The Rieske domain-containing protein from Mucilaginibacter poses a problem of mixed chemistry. The site considered here is built mostly from loops in which aromatic, aliphatic and charged side chains lie close together, so a binder must cover nonpolar surface without leaving buried polar groups unpaired. Nothing here is measured in a laboratory: all structures are computed, and each effect is judged by how a prediction rates the interface.

The target sequence is: MIASAGVAIGSLASCSTLPVYQTAISNQTVTVPASLFEKSNLQIIQPKNLYYNIALKKENDGSYTALLLRCTHADNQLITTGNGYKCTLHGSAFNQEGQVTIGPAEKPLHKYPTEINNGQIIIHLS

The starting binder is a 125-residue nanobody: QVQLQESGGGLVQAGGSLRLSCAASGRTFSLYNMGWFRQAPGKEREFVATIDGFEGRTYYTDSVKGRFTISRDNAKNTVYLQMNSLKPDDTAVYYCAAAEPIPMRDFAGQKNLYWGQGTQVTVSS

Predicted structure:
Amino acid sequence: MIASAGVAIGSLASCSTLPVYQTAISNQTVTVPASLFEKSNLQIIQPKNLYYNIALKKENDGSYTALLLRCTHADNQLITTGNGYKCTLHGSAFNQEGQVTIGPAEKPLHKYPTEINNGQIIIHLS
Amino acid sequence: QVQLQESGGGLVQAGGSLRLSCAASGRTFSLYNMGWFRQAPGKEREFVATIDGFEGRTYYTDSVKGRFTISRDNAKNTVYLQMNSLKPDDTAVYYCAAAEPIPMRDFAGQKNLYWGQGTQVTVSS
């Protein structure tokens, strides 16, 4: 018995190893199947030809929030933490809503509009 | 995948102003970092300015700070370089450039830029 404790610890410790969903940009959008959120409320999206990942979070009301994982201080790619996002270059931190919690960043993360259509989540990059 | 066309070059007296335009075509212009480089006769092409596709943050080489302003209009797929207080040392062919988004500190050294054909700027003394 015990593997259950190891599994729970693995889940809690895996915020830096969340699966990355790779996809393409088409017509200035990224399309993600809503089925990815059957077991998790957070997906890290890696669009082809975009240097930065996008954090896509399913909210309690069924809506989706898409945050560009680019530090607003010096453009570094952000990594996920258990409660937000962190820049390893100068130490800026952002909460799950993309608001600055630790500087030197001063502006919130860039947020993309989303919509749901036919079981797909559409992220509008422009 | 992006095509760039510069315009607005010409002959101008020292102390004068000139505005360069770069029209872009192709998909996803709003995602690209855009920039300007220049090349004087017998010299290597050098970085001038860049502007990102997200919040419009800008970065300039030291010799043009305070005199040149880069801007972009994503609705027109166009990037601009406003050049004020021009000096003879600004004489060069100016090239528009585009890159897939990367940290702006890396733009000047990026190997895989899309290039325009260039426009001549000549500043007479």
């Amino acid at each position: 018995m015990i593997a259950s404790a190891g599994v729970a610890i693995g889940s809690l410790a895996s915020c830096s190893t969340l699966p990355v969903y790779q996809t393409a940009i088409s017509n200035q959008t990224v399309t993600v199947p809503a089925s990815l959120f059957e077991k998790s409320n957070l997906q890290i999206i890696q669009p082809k030809n975009l240097y930065y990942n996008i954090a896509l979070k399913k909210e309690n009301d069924g809506s989706y929030t898409a945050l560009l994982l680019r530090c607003t201080h010096a453009d570094n790619q952000l990594i996920t933490t258990g409660n937000g996002y962190k820049c390893t270059l100068h130490g800026s931190a952002f909460n799950q809503e993309g608001q600055v919690t630790i500087g030197p960043a001063e502006k919130p993360l860039h947020k993309y509009p989303t919509e749901i259509n036919n079981g797909q989540i559409i992220i509008h990059l422009s | 995948q992006v095509q760039l066309q510069e315009s607005g070059g010409g002959l101008v007296q020292a102390g004068g102003s000139l505005r360069l335009s770069c029209a872009a075509s192709g998909r996803t212009f709003s995602l690209y970092n855009m920039g300007w480089f220049r090349q004087a006769p017998g010299k290597e092409r050098e970085f001038v300015a860049t502007i990102d596709g997200f919040e419009g943050r800008t970065y300039y080489t030291d010799s043009v700070k305070g005199r040149f302003t880069i801007s972009r209009d994503n609705a027109k797929n166009t990037v601009y370089l406003q050049m004020n207080s021009l000096k003879p040392d600004d004489t060069a062919v100016y090239y528009c450039a585009a890159a897939e988004p990367i940290p702006m500190r890396d733009f000047a050294g990026q190997k895989n830029l899309y290039w325009g054909q260039g426009t001549q700027v000549t500043v007479s003394s």

Residues are numbered sequentially along each chain, not by an antibody scheme. Each mutant is made from the best design so far and compared with it.

The first mutant carries P103->I in the binder's CDR3. The starting design cannot be placed reliably on the target, so P103 has no assignable contacts. The mutant scores below the start. Its placement is also uncertain, which leaves no structural explanation.

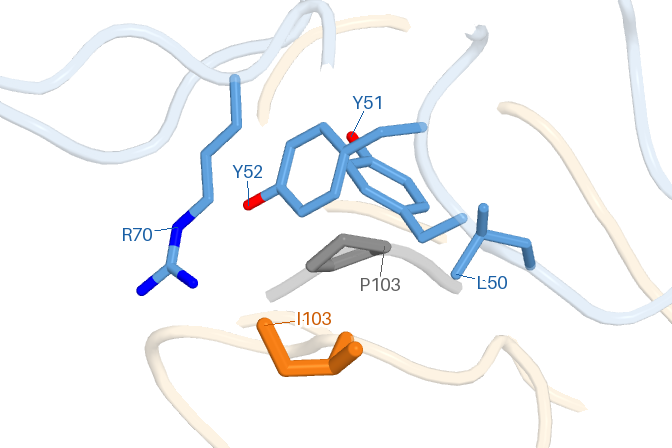
P103->I is shown with the old binder laid onto the new pose, the old side chain in gray, the new one in orange and target L50, Y51, Y52 and R70 in blue. These views use one predicted model apiece and draw its polar contacts as dashes; a bond that most other predictions lack is treated as absent in the text.

I102->W changes the neighboring CDR3 residue, whose partners are likewise unknown. This mutant comes out behind in the prediction. The larger aromatic side chain yields no dependable binding mode, and I102 stays.

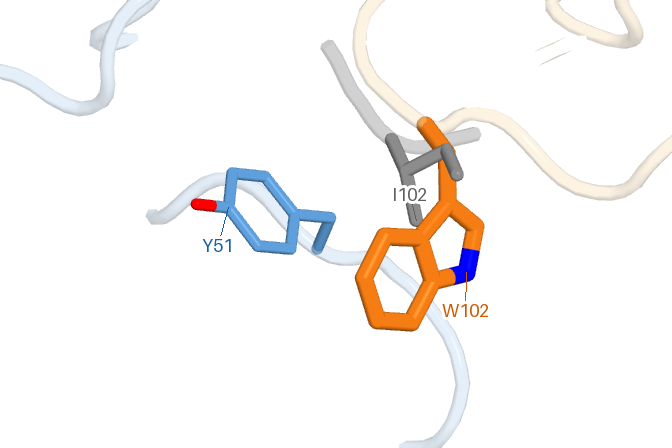
I102->W is shown with target Y51.

D106->L replaces a CDR3 aspartate, again without defined contacts. The edit is predicted to boost binding greatly and is carried forward. The nanobody now adopts a well-defined position, with L106 resting against target Y51. Leucine can cover a tyrosine ring without the cost of stripping water from a carboxylate, which probably helps anchor the loop.

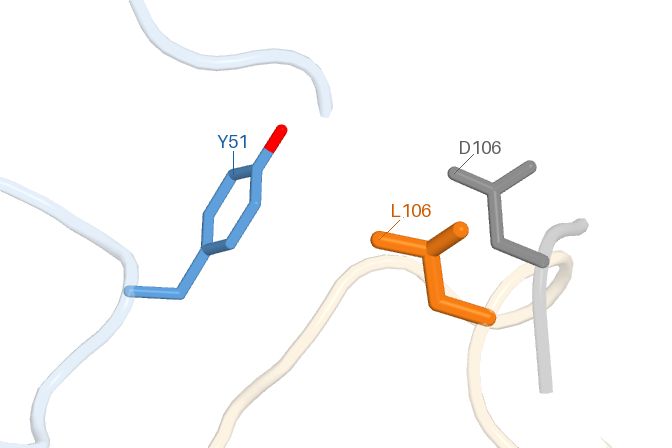
D106->L is shown beside target Y51.

In CDR2, R57->W replaces an arginine that hydrogen bonds to the backbone of target H73 but lies near the like charge of target R70. The mutant is a poorer predicted binder. W57 lies against target R70 and T72, and the nanobody shifts. Binder F54 trades target H110 for Y52, and binder E55 gains packing and a hydrogen bond with H110, while binder T28 and P101 lose their contacts with target S126 and Y52, respectively. Relief of charge repulsion apparently does not repay the lost backbone bond and the rearrangement.

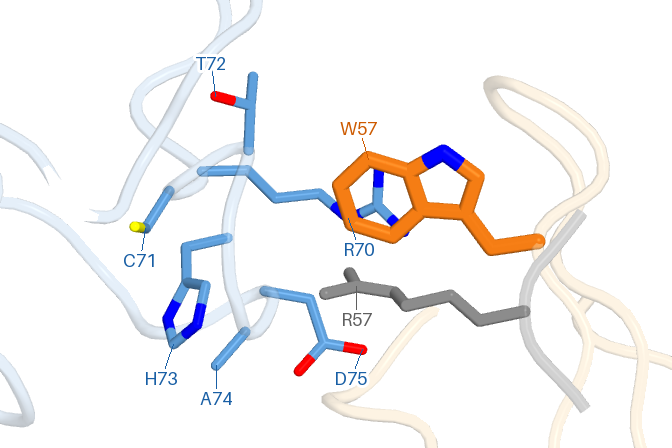
R57->W is shown with the target loop from R70 to D75.

P103->I is next made in the L106 background, where the proline sits against target Y51 and Y52. It scores far below the best design so far. The model can no longer place the binder with confidence. Proline's compact ring may both fit the tyrosines and restrain the CDR3 backbone in a way that isoleucine cannot.

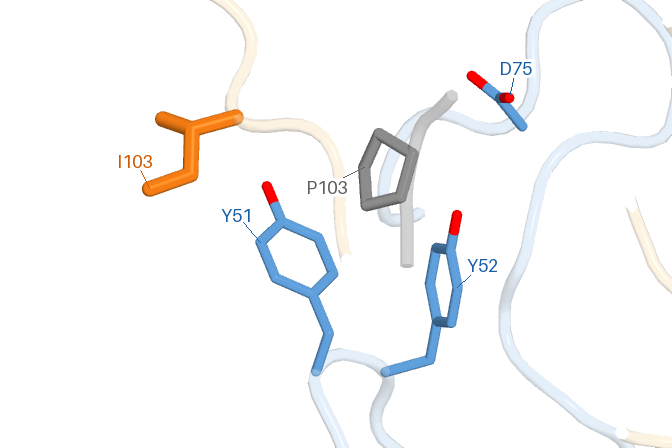
P103->I is shown with the variant laid onto the earlier design's pose, near target Y51, Y52 and D75.

R57->T puts a small polar residue in place of the arginine that bonds to the target H73 backbone near R70. The edit is predicted to be strongly deleterious. No reliable complex remains. Threonine is probably too short to make the same bond, and since both uncharged replacements fall behind, arginine's reach and hydrogen bonding seem to outweigh the nearby like charge.

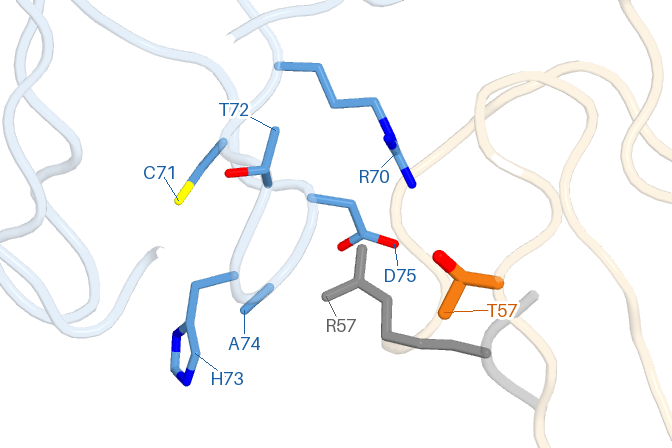
R57->T is shown alongside target residues R70 through D75.

M104->V alters a CDR3 residue that makes a backbone hydrogen bond to target D75. The mutant comes out ahead in the prediction and becomes the best design so far. V104 keeps that bond, while binder P103 gains packing against D75 and binder R105 forms a salt bridge with it. The benefit appears indirect: a beta-branched valine may steady the loop so that its neighbors meet the aspartate.

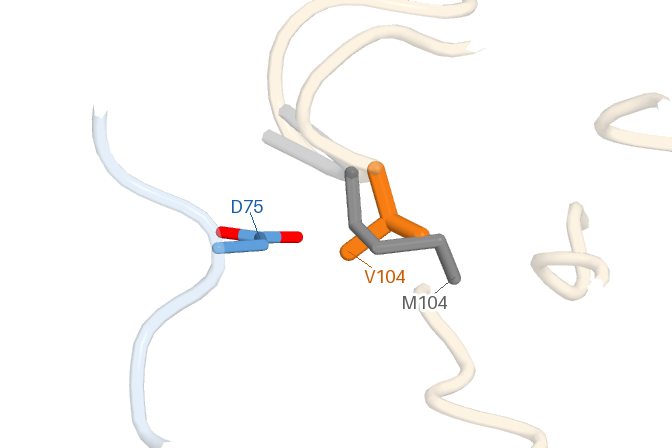
M104->V is shown with target D75.

With V104 and L106 in place, P103->W replaces a proline that now touches target Y51, Y52 and D75. Predicted binding diminishes sharply. The binder's position becomes uncertain, so W103 has no contacts to interpret. An indole could in principle stack on tyrosine, but here it probably crowds the interface or allows the loop to change shape.

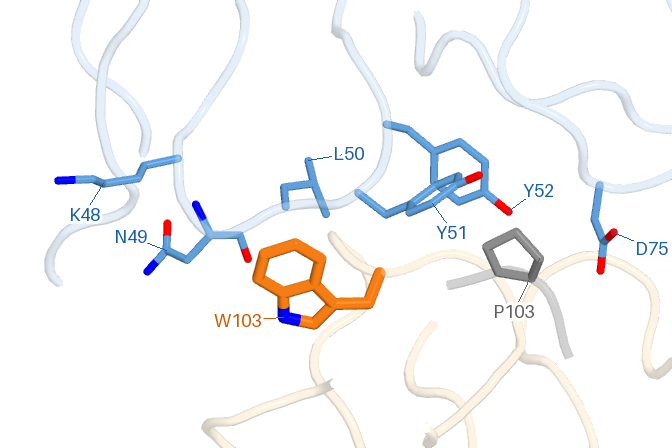
P103->W is shown with the variant laid onto the earlier design's pose, near target K48 through Y52 and D75.

P103->N offers a small amide in place of the same proline contacts with target Y51, Y52 and D75. The result is a much poorer predicted binder, again without a settled placement. Aliphatic, aromatic and polar replacements all lose, which suggests that proline's geometry matters more than size or hydrophobicity alone.

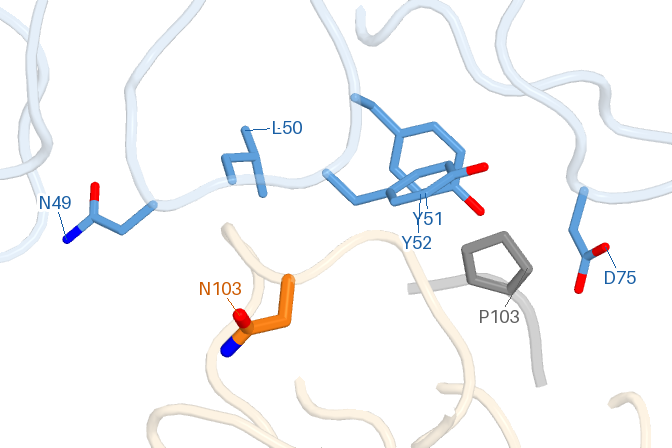
P103->N is shown with the variant laid onto the earlier design's pose, near target N49 through Y52 and D75.

E100->L changes a CDR3 glutamate that only grazes target L50. The edit is predicted to be beneficial and joins V104 and L106 in the best design so far. L100 makes light contact with target I25, N49 and L50, while binder R105 loses a hydrogen bond to target N76. Such marginal contacts explain little, although removing a charge beside nonpolar target residues may help.

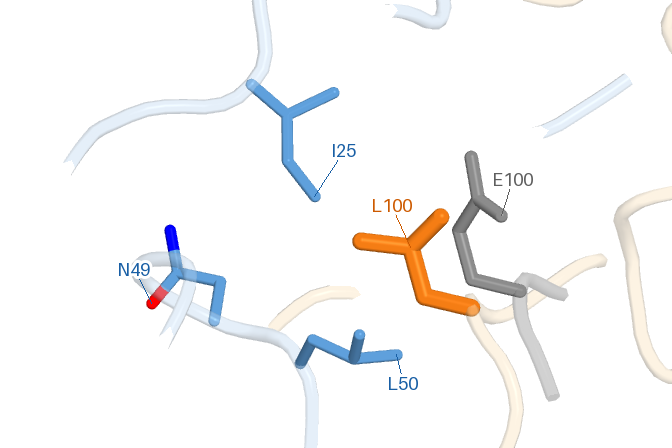
E100->L is shown with target I25, N49 and L50.

G109->D adds a carboxylate at a CDR3 position with no consistent target contact. The prediction is essentially unchanged, and glycine is retained. D109 finds no steady partner either, presumably because it remains in solvent.

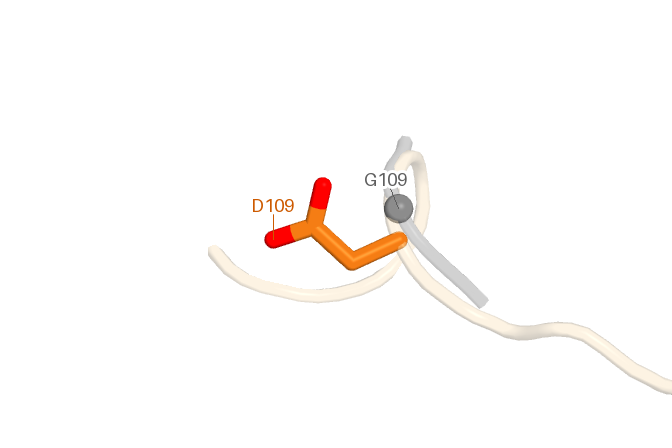
G109->D is shown with no target residue close enough to be drawn.

F54->W enlarges a CDR2 aromatic residue that nestles against target L68, R70 and H110. The mutant scores below the best design so far. W54 keeps these partners and adds a hydrogen bond to H110, so the contacts do not account for the decline. The bulkier ring may simply fit less comfortably.

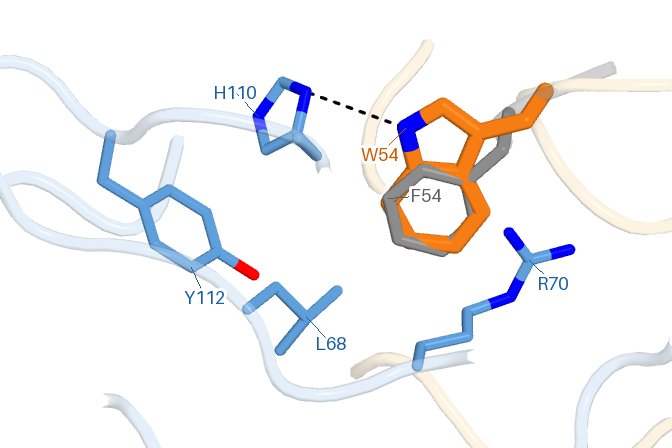
F54->W is shown among target L68, R70, H110 and Y112.

V104->K introduces a positive charge where the binder backbone hydrogen bonds to target D75. This mutant comes out far behind in the prediction. K104 forms a salt bridge with D75, but binder R57 loses its packing against target A74 and D75 and gains a hydrogen bond to the target T72 backbone. The lysine may compete with R57 for the aspartate, so that the new ion pair costs a better existing arrangement.

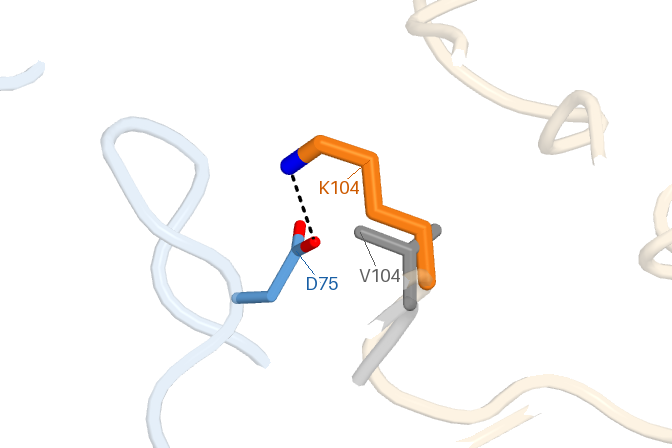
V104->K is shown next to target D75.

N112->T replaces a CDR3 asparagine that hydrogen bonds to target N49. The edit is predicted to be neutral and is not kept. T112 merely brushes N49, which implies that the bond contributes little, as is common when water can substitute for a polar partner.

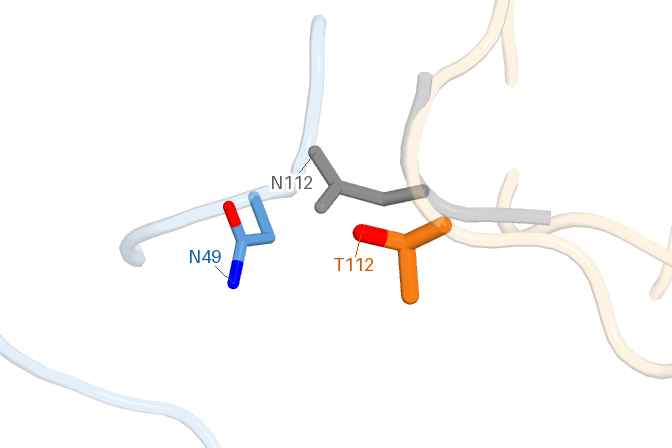
N112->T is shown with target N49.

E55->S shortens a CDR2 residue that forms a salt bridge with target R70. The edit is predicted to diminish binding. S55 makes only glancing contact with target R70 and D75. Binder R57 also loses its packing against target A74 and D75, as does binder P103 against D75. The glutamate therefore seems both to pair with R70 and to support the surrounding contacts.

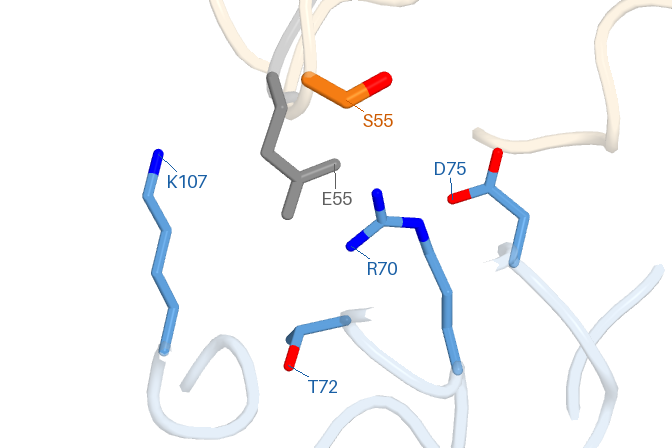
E55->S is shown with target R70, T72, D75 and K107.

The best design overall combines E100->L, M104->V and D106->L. It is a far better predicted binder than the start, and its interface is modelled with confidence.

Its sequence is: QVQLQESGGGLVQAGGSLRLSCAASGRTFSLYNMGWFRQAPGKEREFVATIDGFEGRTYYTDSVKGRFTISRDNAKNTVYLQMNSLKPDDTAVYYCAAALPIPVRLFAGQKNLYWGQGTQVTVSS

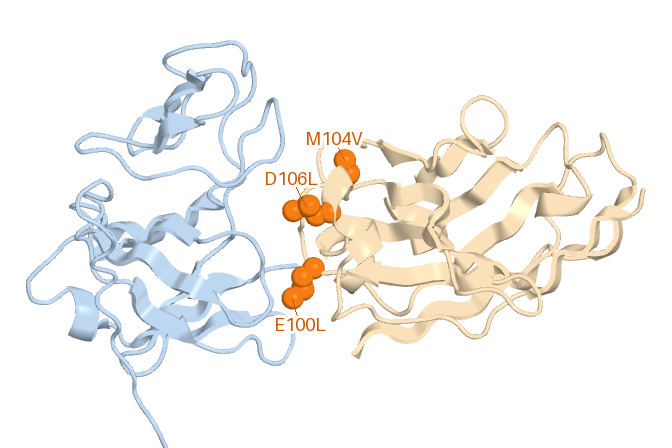
The whole final complex is shown with the target in pale blue, the binder in pale orange and the side chains changed by E100->L, M104->V and D106->L as orange spheres.

The predictions favor a binder that covers target L50, Y51 and Y52 with nonpolar CDR3 side chains. Binder P101, I102, P103 and L106 supply this surface, with leucine at 106 giving the large gain and proline at 103 preferred over every replacement tried. Nearby, leucine is favored over glutamate at binder position 100, and valine over methionine or lysine at 104, where the backbone bonds to target D75.

At the charged part of the site, the predictions favor complementary CDR2 residues. Binder D52 and E55 pair with target R70, while binder R57 bonds to the target H73 backbone and forms a salt bridge with D75. Binder F54 provides a suitably sized ring against target L68, R70 and H110. In CDR1, T28 touches target Q28 and L31 touches target L125 and S126, although their importance is untested, and binder positions 109 and 112 are indifferent to the edits tried. The changes the predictions disfavor are replacing binder P103 or R57, restoring aspartate at 106, removing the acid at 55, enlarging F54 to tryptophan, and placing a lysine at 104 beside a target aspartate that is already engaged.